Researcher: The target is tomato intracellular ribonuclease LX, and the binder is a nanobody, numbered sequentially rather than by an antibody scheme.

Target: SQDFDFFYFVQQWPASYCDTRRSCCYPTTGKPDEDFSIHGLWPNYKDGKWPQNCDRESSLDESEFSDLISTMEKNWPSLACPSSDGLKFWSHEWLKHGTCSALNQHAYFQTALDFKTKSNLLQNLNNAGIKPRNGDYYGVESIKKAIEKGVGHTPFIECNVDSQGNHQLYQVYLCVDSSASKFIDCPIFPHGGKCGSKIEFPSFSTNDDHDEF

Starting nanobody: DVQLVESGGGLVQPGGSLRLSCVASGFTFSSYAMGWVRQAPGKGLEWVSDIYSGGSTGYADSVKGRFAISRDNAKNTLYLQMNRLKPEDTAVYYCAKEYDSSGWYYPDAFDIAGQGTQVTVSS

The predicted pose of the binder on its target:
């Protein structure tokens, strides 16, 4: 279908993906940067329903976006096991969501990359003193306000639970208009993945308080 | 290959009950969260319920208290008990399997693979 109402644009925190009981695998390009990474750009209806798989014949074609691959390896890594490149993950996101977006493959991936840059999540959090650090807890409302100050729109914050049972910042949802041109206020927020009032923002580099670089 | 085969749908009057089944193959069923999504005629997909490998369940507000999800890992089968059915429950119901790189957001978190089973609630 071509008649969706908005996109969710979703980024994930790699440390929170990897420190659960399921763990993770780094891509063949190595450990991702300590930064948010793109999960996806997902057409949705304002009533909470969604389209998917709108063209089952539209397989991922690397030649359509070859100029973006290096940037996507950095900004859209797969953490699934076993370790691999990102093609399986990008194929899943394209077939399920991208085919419903009214964008071709190049535009779809380029648009998500552009929105990651525009959202500037890690810097917006840092400007408010919210930094990834093991053992530190931050108010969820403070996280929302820091992002809102930088982006102009209130995000939805999804938490998950690490292997020790602690709630942590996992994914950040922002909404994009149906023409894929700008952030908008979300017509509806997802449910589930609820956070407590204070959550961890774990470090993705090592480790134990030493300066290791 | 992952296969999910839904059954148990049918025509029922408002207030009635149905029990849906989904038989799974091609993966280690007990290791994955499973769920149900539905699609009414001319509408988008809608999350209904899920059940995780540890037994946690979730339900959409529209079905909470009326539907009960369960699983039988020995039979590789997922169930949805639907009680006090309403006309707005009319839809094709699909079984869905957890996708590895997903979070809590159901559209991305679970994949459908079967043909679904039609539920029609009509007087």

How does it sit?

Modeller: The structures and binding effects, however believable, are all computed rather than measured. The nanobody's framework residues V37, L45 and W47 gather around target W50, with L45 also forming a backbone hydrogen bond to it. The long CDR3 loop supplies most of the rest. Its W104 and Y105 lie against the target, D108 hydrogen-bonds to target H39 and H97, and E98 and D111 form salt bridges with target R22 and K96, respectively.

Researcher: What happens with Y52S and E98G in the nanobody?

Modeller: Predicted affinity decreases. Position 52 has no stable contact either way, but glycine at 98 removes the salt bridge to target R22. The binder shifts, with Y99 leaving target H92 and Y105 leaving target Y8 and W42. The lost charge pair is a plausible cause, though the changes are not separated.

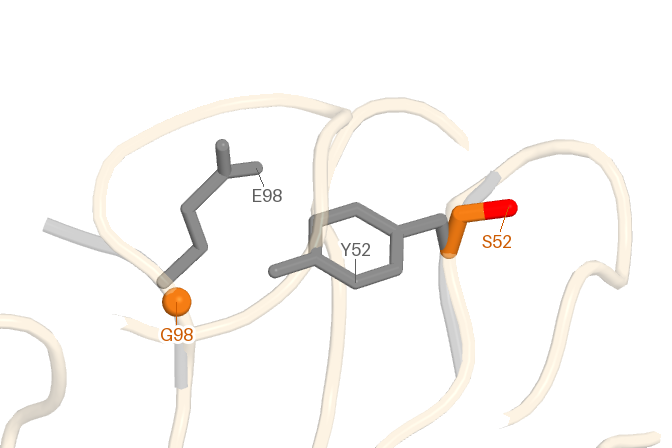
E98G and Y52S, with no target residue near enough to draw; close-ups show old side chains in gray, new ones in orange and target residues in blue. The close-ups each come from a single predicted structure, whose polar contacts are dashed; the discussion ignores those that don't recur across predictions.

Researcher: And Y105W on the starting design?

Modeller: It lowers predicted affinity. Tryptophan keeps the packing against target Y8, W42, Y173 and P190 but loses tyrosine's hydrogen bond to target N44. Binder D108 also loses contacts with target H39 and K96. Those losses may outweigh new contacts with target Y17 and R22.

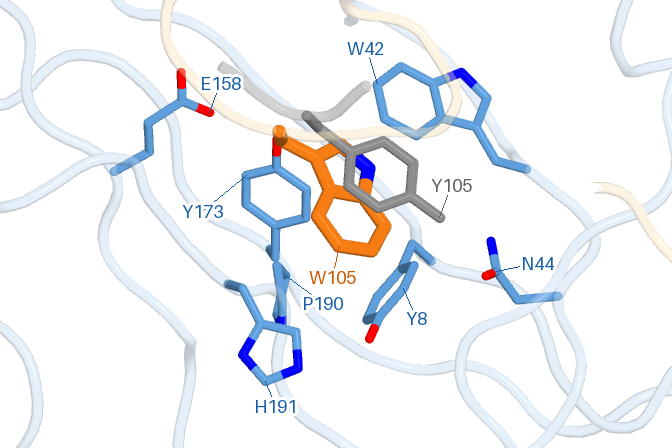
Y105W among target Y8, W42, N44, Y173 and P190.

Researcher: What about D50Y with Y52S?

Modeller: Predicted affinity increases slightly, and this mutant becomes the current lead. Neither position touches the target consistently, before or after, so the contacts do not explain the gain.

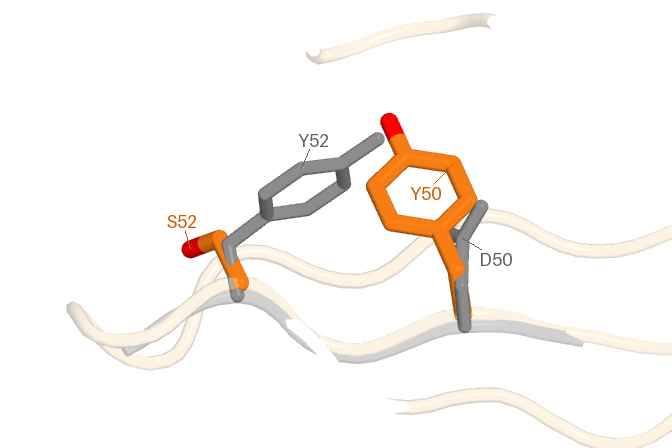
D50Y and Y52S, with no target residue close enough to show.

Researcher: From there, Y50D and S102P?

Modeller: Predicted affinity decreases sharply, and the mutant cannot be placed reliably on the target. In the current lead, S102 hydrogen-bonds to target Y170. Proline removes the hydroxyl and restricts the backbone, so it may distort the loop, although the reversal at 50 could contribute.

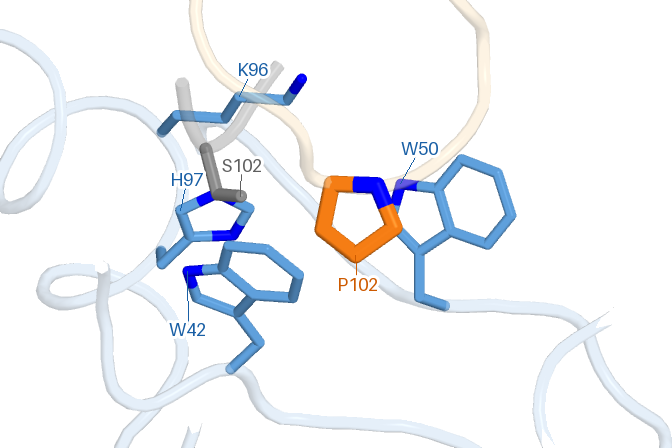
S102P, shown with target W42, W50, K96 and H97.

Researcher: Suppose Y50D comes with W104Y instead.

Modeller: Predicted affinity is about the same. Binder W104 rests against target G193 and hydrogen-bonds to the backbone of target C159, whereas tyrosine only grazes target E158. A new hydrogen bond from binder Y99 to target H92 may compensate.

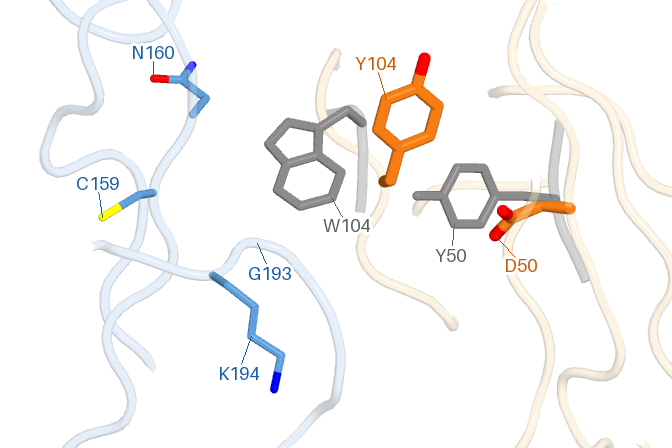
W104Y and Y50D, with target C159, N160, G193 and K194.

Researcher: And Y50D with A109G?

Modeller: There is little change in predicted affinity. Alanine and glycine both just brush target K96, so the missing methyl group probably does little at the interface.

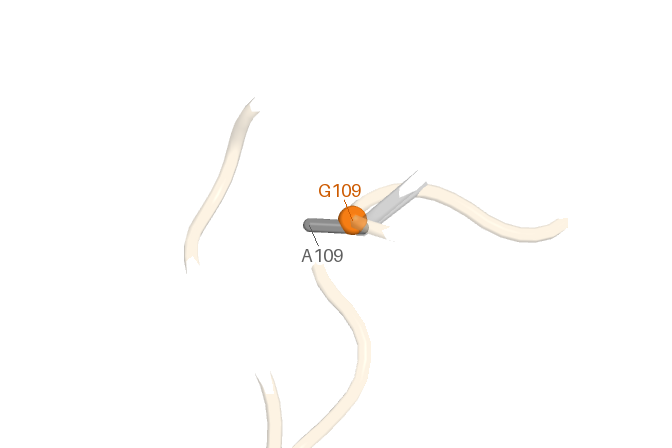
A109G, with no target residue within drawing range.

Researcher: How about A33D and Y50D?

Modeller: Predicted affinity holds level, and the current lead stays. Neither position has a lasting target contact in either form. Elsewhere, binder D100 and S102 gain polar contacts with target R22, while D108 loses its backbone hydrogen bond to target K96.

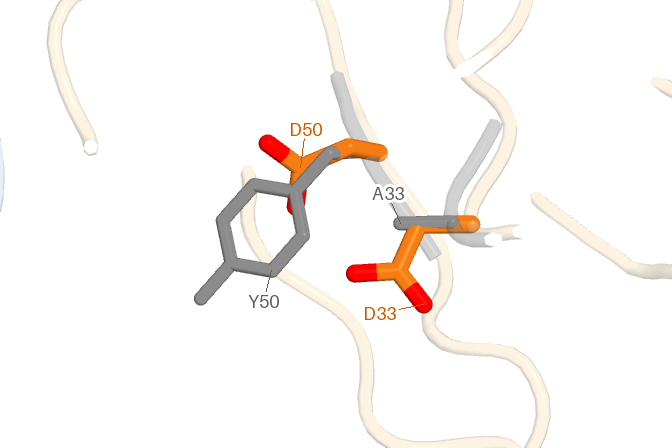
A33D and Y50D, without any target residue near enough to draw.

Researcher: What do Y50D, D100Y, S101D, G103S and W104G do together?

Modeller: They increase predicted affinity, and all pass into the current lead. Where D100 hardly reaches target Y17, Y100 packs against target Y17 and H39 and hydrogen-bonds to target Q12. This suits a ring tipped with a hydroxyl. Binder S103 gains packing on target N160, while position 101 goes from resting on target R22 to only glancing contacts. G104 gives up tryptophan's contacts but makes a backbone hydrogen bond to target E158. Y100 is an appealing explanation, but no change can be credited alone.

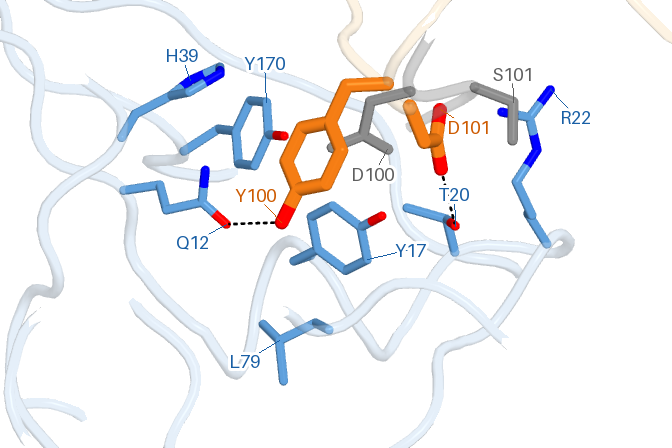
D100Y and S101D beside target Q12, Y17, R22, H39 and Y170.

Researcher: On that lead, what about Y100D, D101F and S102W?

Modeller: Predicted affinity barely moves. Aspartate at 100 loses the tyrosine's packing and hydrogen bond, but F101 now lies against target A80 and F89, and W102 against target Y170, which serine only skims. The new aromatic packing may replace what is lost. The changes are not kept.

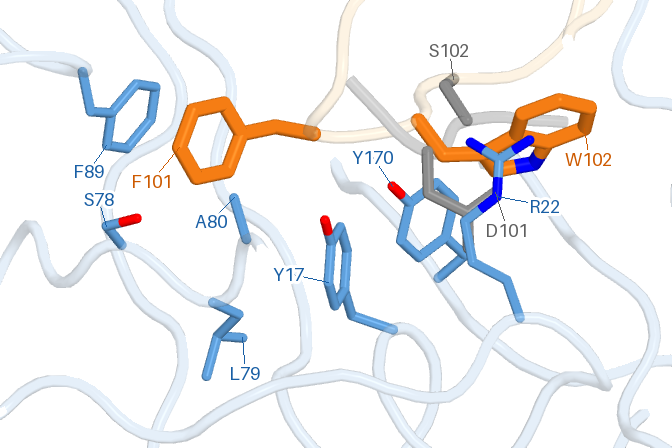
D101F and S102W near target Y17, R22, A80, F89 and Y170.

Researcher: And K64E, D101S and G104Y?

Modeller: The mutant roughly matches the current lead in predicted affinity. Position 64 makes no stable contact, and S101 gains a backbone hydrogen bond to target Y170. Y104 keeps the backbone bond to target E158 and adds packing there and on target N160 and G193. However, binder W47 and D108 lose packing on target W50 and H39, respectively, perhaps cancelling the gains.

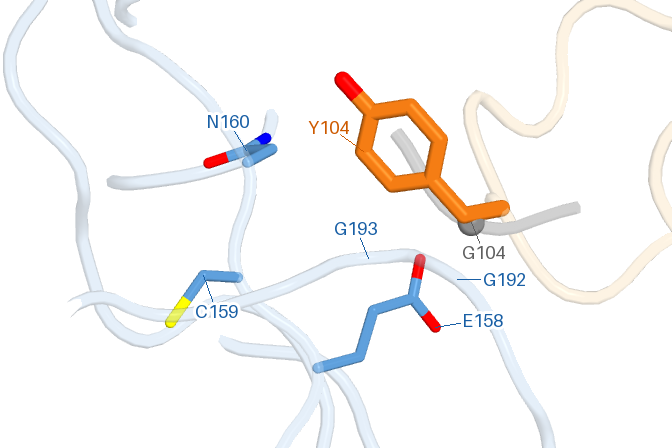
G104Y alongside target E158, C159, N160 and G193.

Researcher: What comes of S31E with Y105W?

Modeller: Predicted affinity is essentially unchanged. E31 makes a backbone hydrogen bond to target R22, but no salt bridge. In this lead Y105 only brushes target H191, so it has no bond to target N44 to lose, and tryptophan is similarly loose beside target P190 and H191. That may be why the swap is tolerated here.

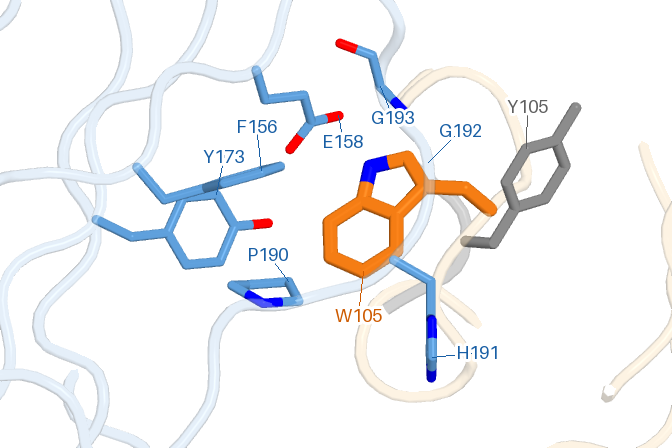
Y105W with target E158, Y173, P190 and H191.

Researcher: And S31E, D50Y and Y105W together?

Modeller: Predicted affinity increases, making this the current lead. W105 now packs against target W50, which binder W47 releases, while E31 merely grazes target R22. Binder Y106 gains packing on target E158, and D108 a salt bridge with target K96. Only D50Y separates this mutant from the previous one, so it appears to help in this setting. Since Y50 has no steady target contact, it may act indirectly, perhaps by positioning the loop.

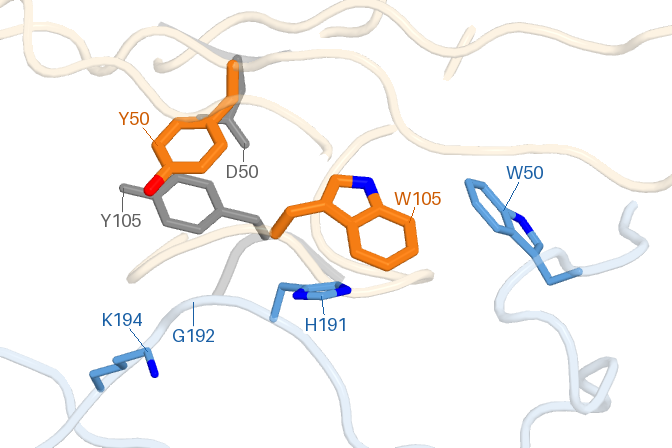
Y105W and D50Y, with target W50, H191, G192 and K194.

Researcher: What does D101G do?

Modeller: It leaves predicted affinity about where it is. Aspartate and glycine both make only light contact around target R22 and Y170, suggesting that this side chain contributes little. Binder E31 and Y32 gain contacts with target R22, while Y100 loses its hold on target Q12.

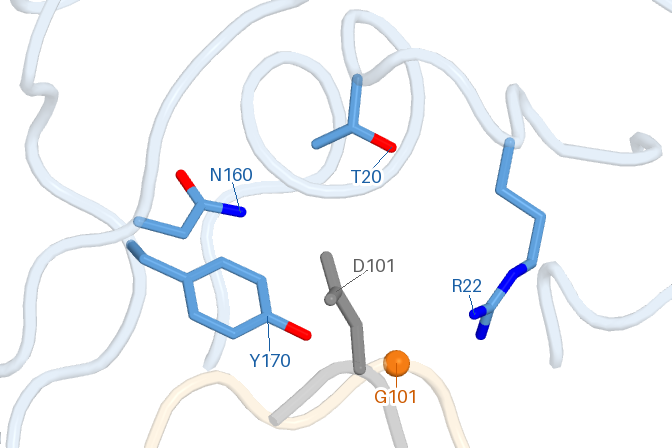
D101G near target T20, R22, N160 and Y170.

Researcher: And Y106T instead?

Modeller: No clear difference in predicted affinity emerges. Tyrosine packs against target W42, E158 and Y173, while the smaller threonine scarcely reaches the latter two. New polar contacts, including a salt bridge from binder D101 to target R22, may offset the lost ring.

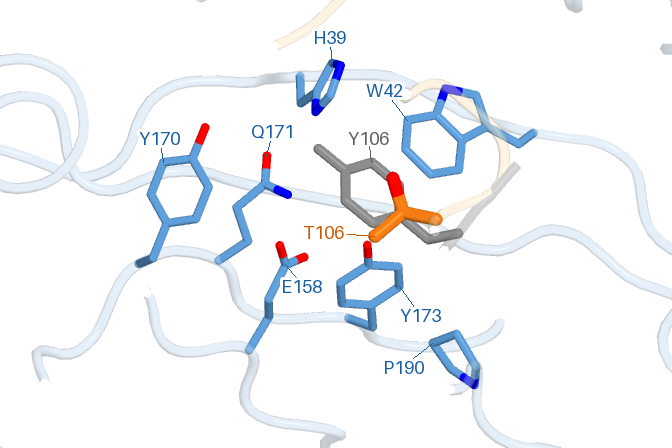
Y106T among target W42, E158, Y170 and Y173.

Researcher: What if D101G and Y106T are combined?

Modeller: Predicted affinity again stays level, so neither is carried forward. T106 loses the ring's packing, and binder P107 leaves target W50. Meanwhile, G101 makes a backbone hydrogen bond to target Y170, and Y100 gains contacts with target L79 and A80. The loop seems able to trade one set of contacts for another.

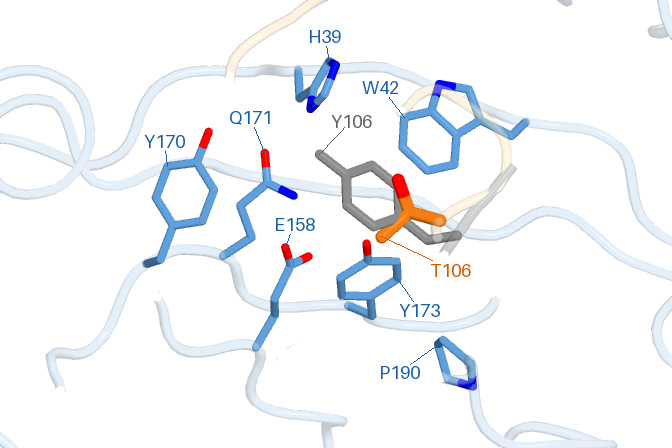
Y106T with target H39, W42, E158 and Y173.

Researcher: Which design is best overall?

Modeller: The lead produced by S31E, D50Y and Y105W, which also carries Y52S, D100Y, S101D, G103S and W104G. Its predicted affinity is far above the starting design's, and its interface is modelled with confidence.

Final nanobody: DVQLVESGGGLVQPGGSLRLSCVASGFTFSEYAMGWVRQAPGKGLEWVSYISSGGSTGYADSVKGRFAISRDNAKNTLYLQMNRLKPEDTAVYYCAKEYYDSSGWYPDAFDIAGQGTQVTVSS

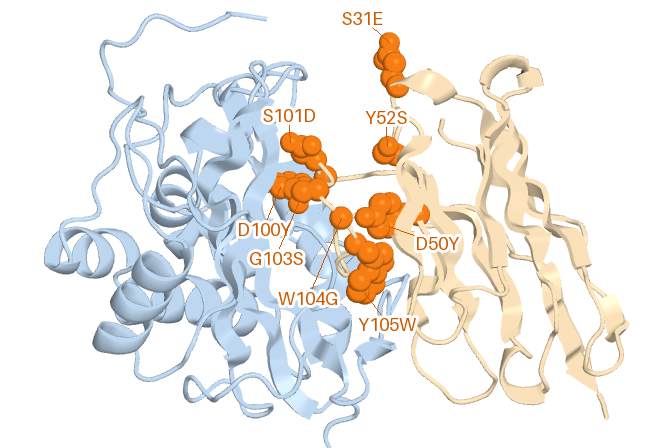
The whole final complex, with the target pale blue, the binder pale orange and side chains that differ from the start as orange spheres.

Researcher: So what does this target want from a binder?

Modeller: The predictions favor nonpolar packing around target W50, supplied by binder V37, L45, W105 and P107, together with acidic side chains at the target's basic and histidine sites. Binder E98 pairs with target R22, D108 with target H39, H97 and K96, and D111 with target H92 and K96. Most of these roles are inferred from the structures rather than tested by changes.

In the binder's loop, the favored combination puts tyrosine at 100 against target Q12, Y17 and H39, and a small polar serine at 103 along target E158 to N160. Aromatics at 101 and 102 may stand in for Y100. Positions 101, 104 and 106 accept quite different side chains, and tyrosine at binder position 50 can help without a direct contact, depending on the other changes.

The predictions argue for caution with proline at 102 and with losing the acid at 98, though each appears only alongside another change. They also disfavor tryptophan at 105 while the tyrosine there still hydrogen-bonds to target N44.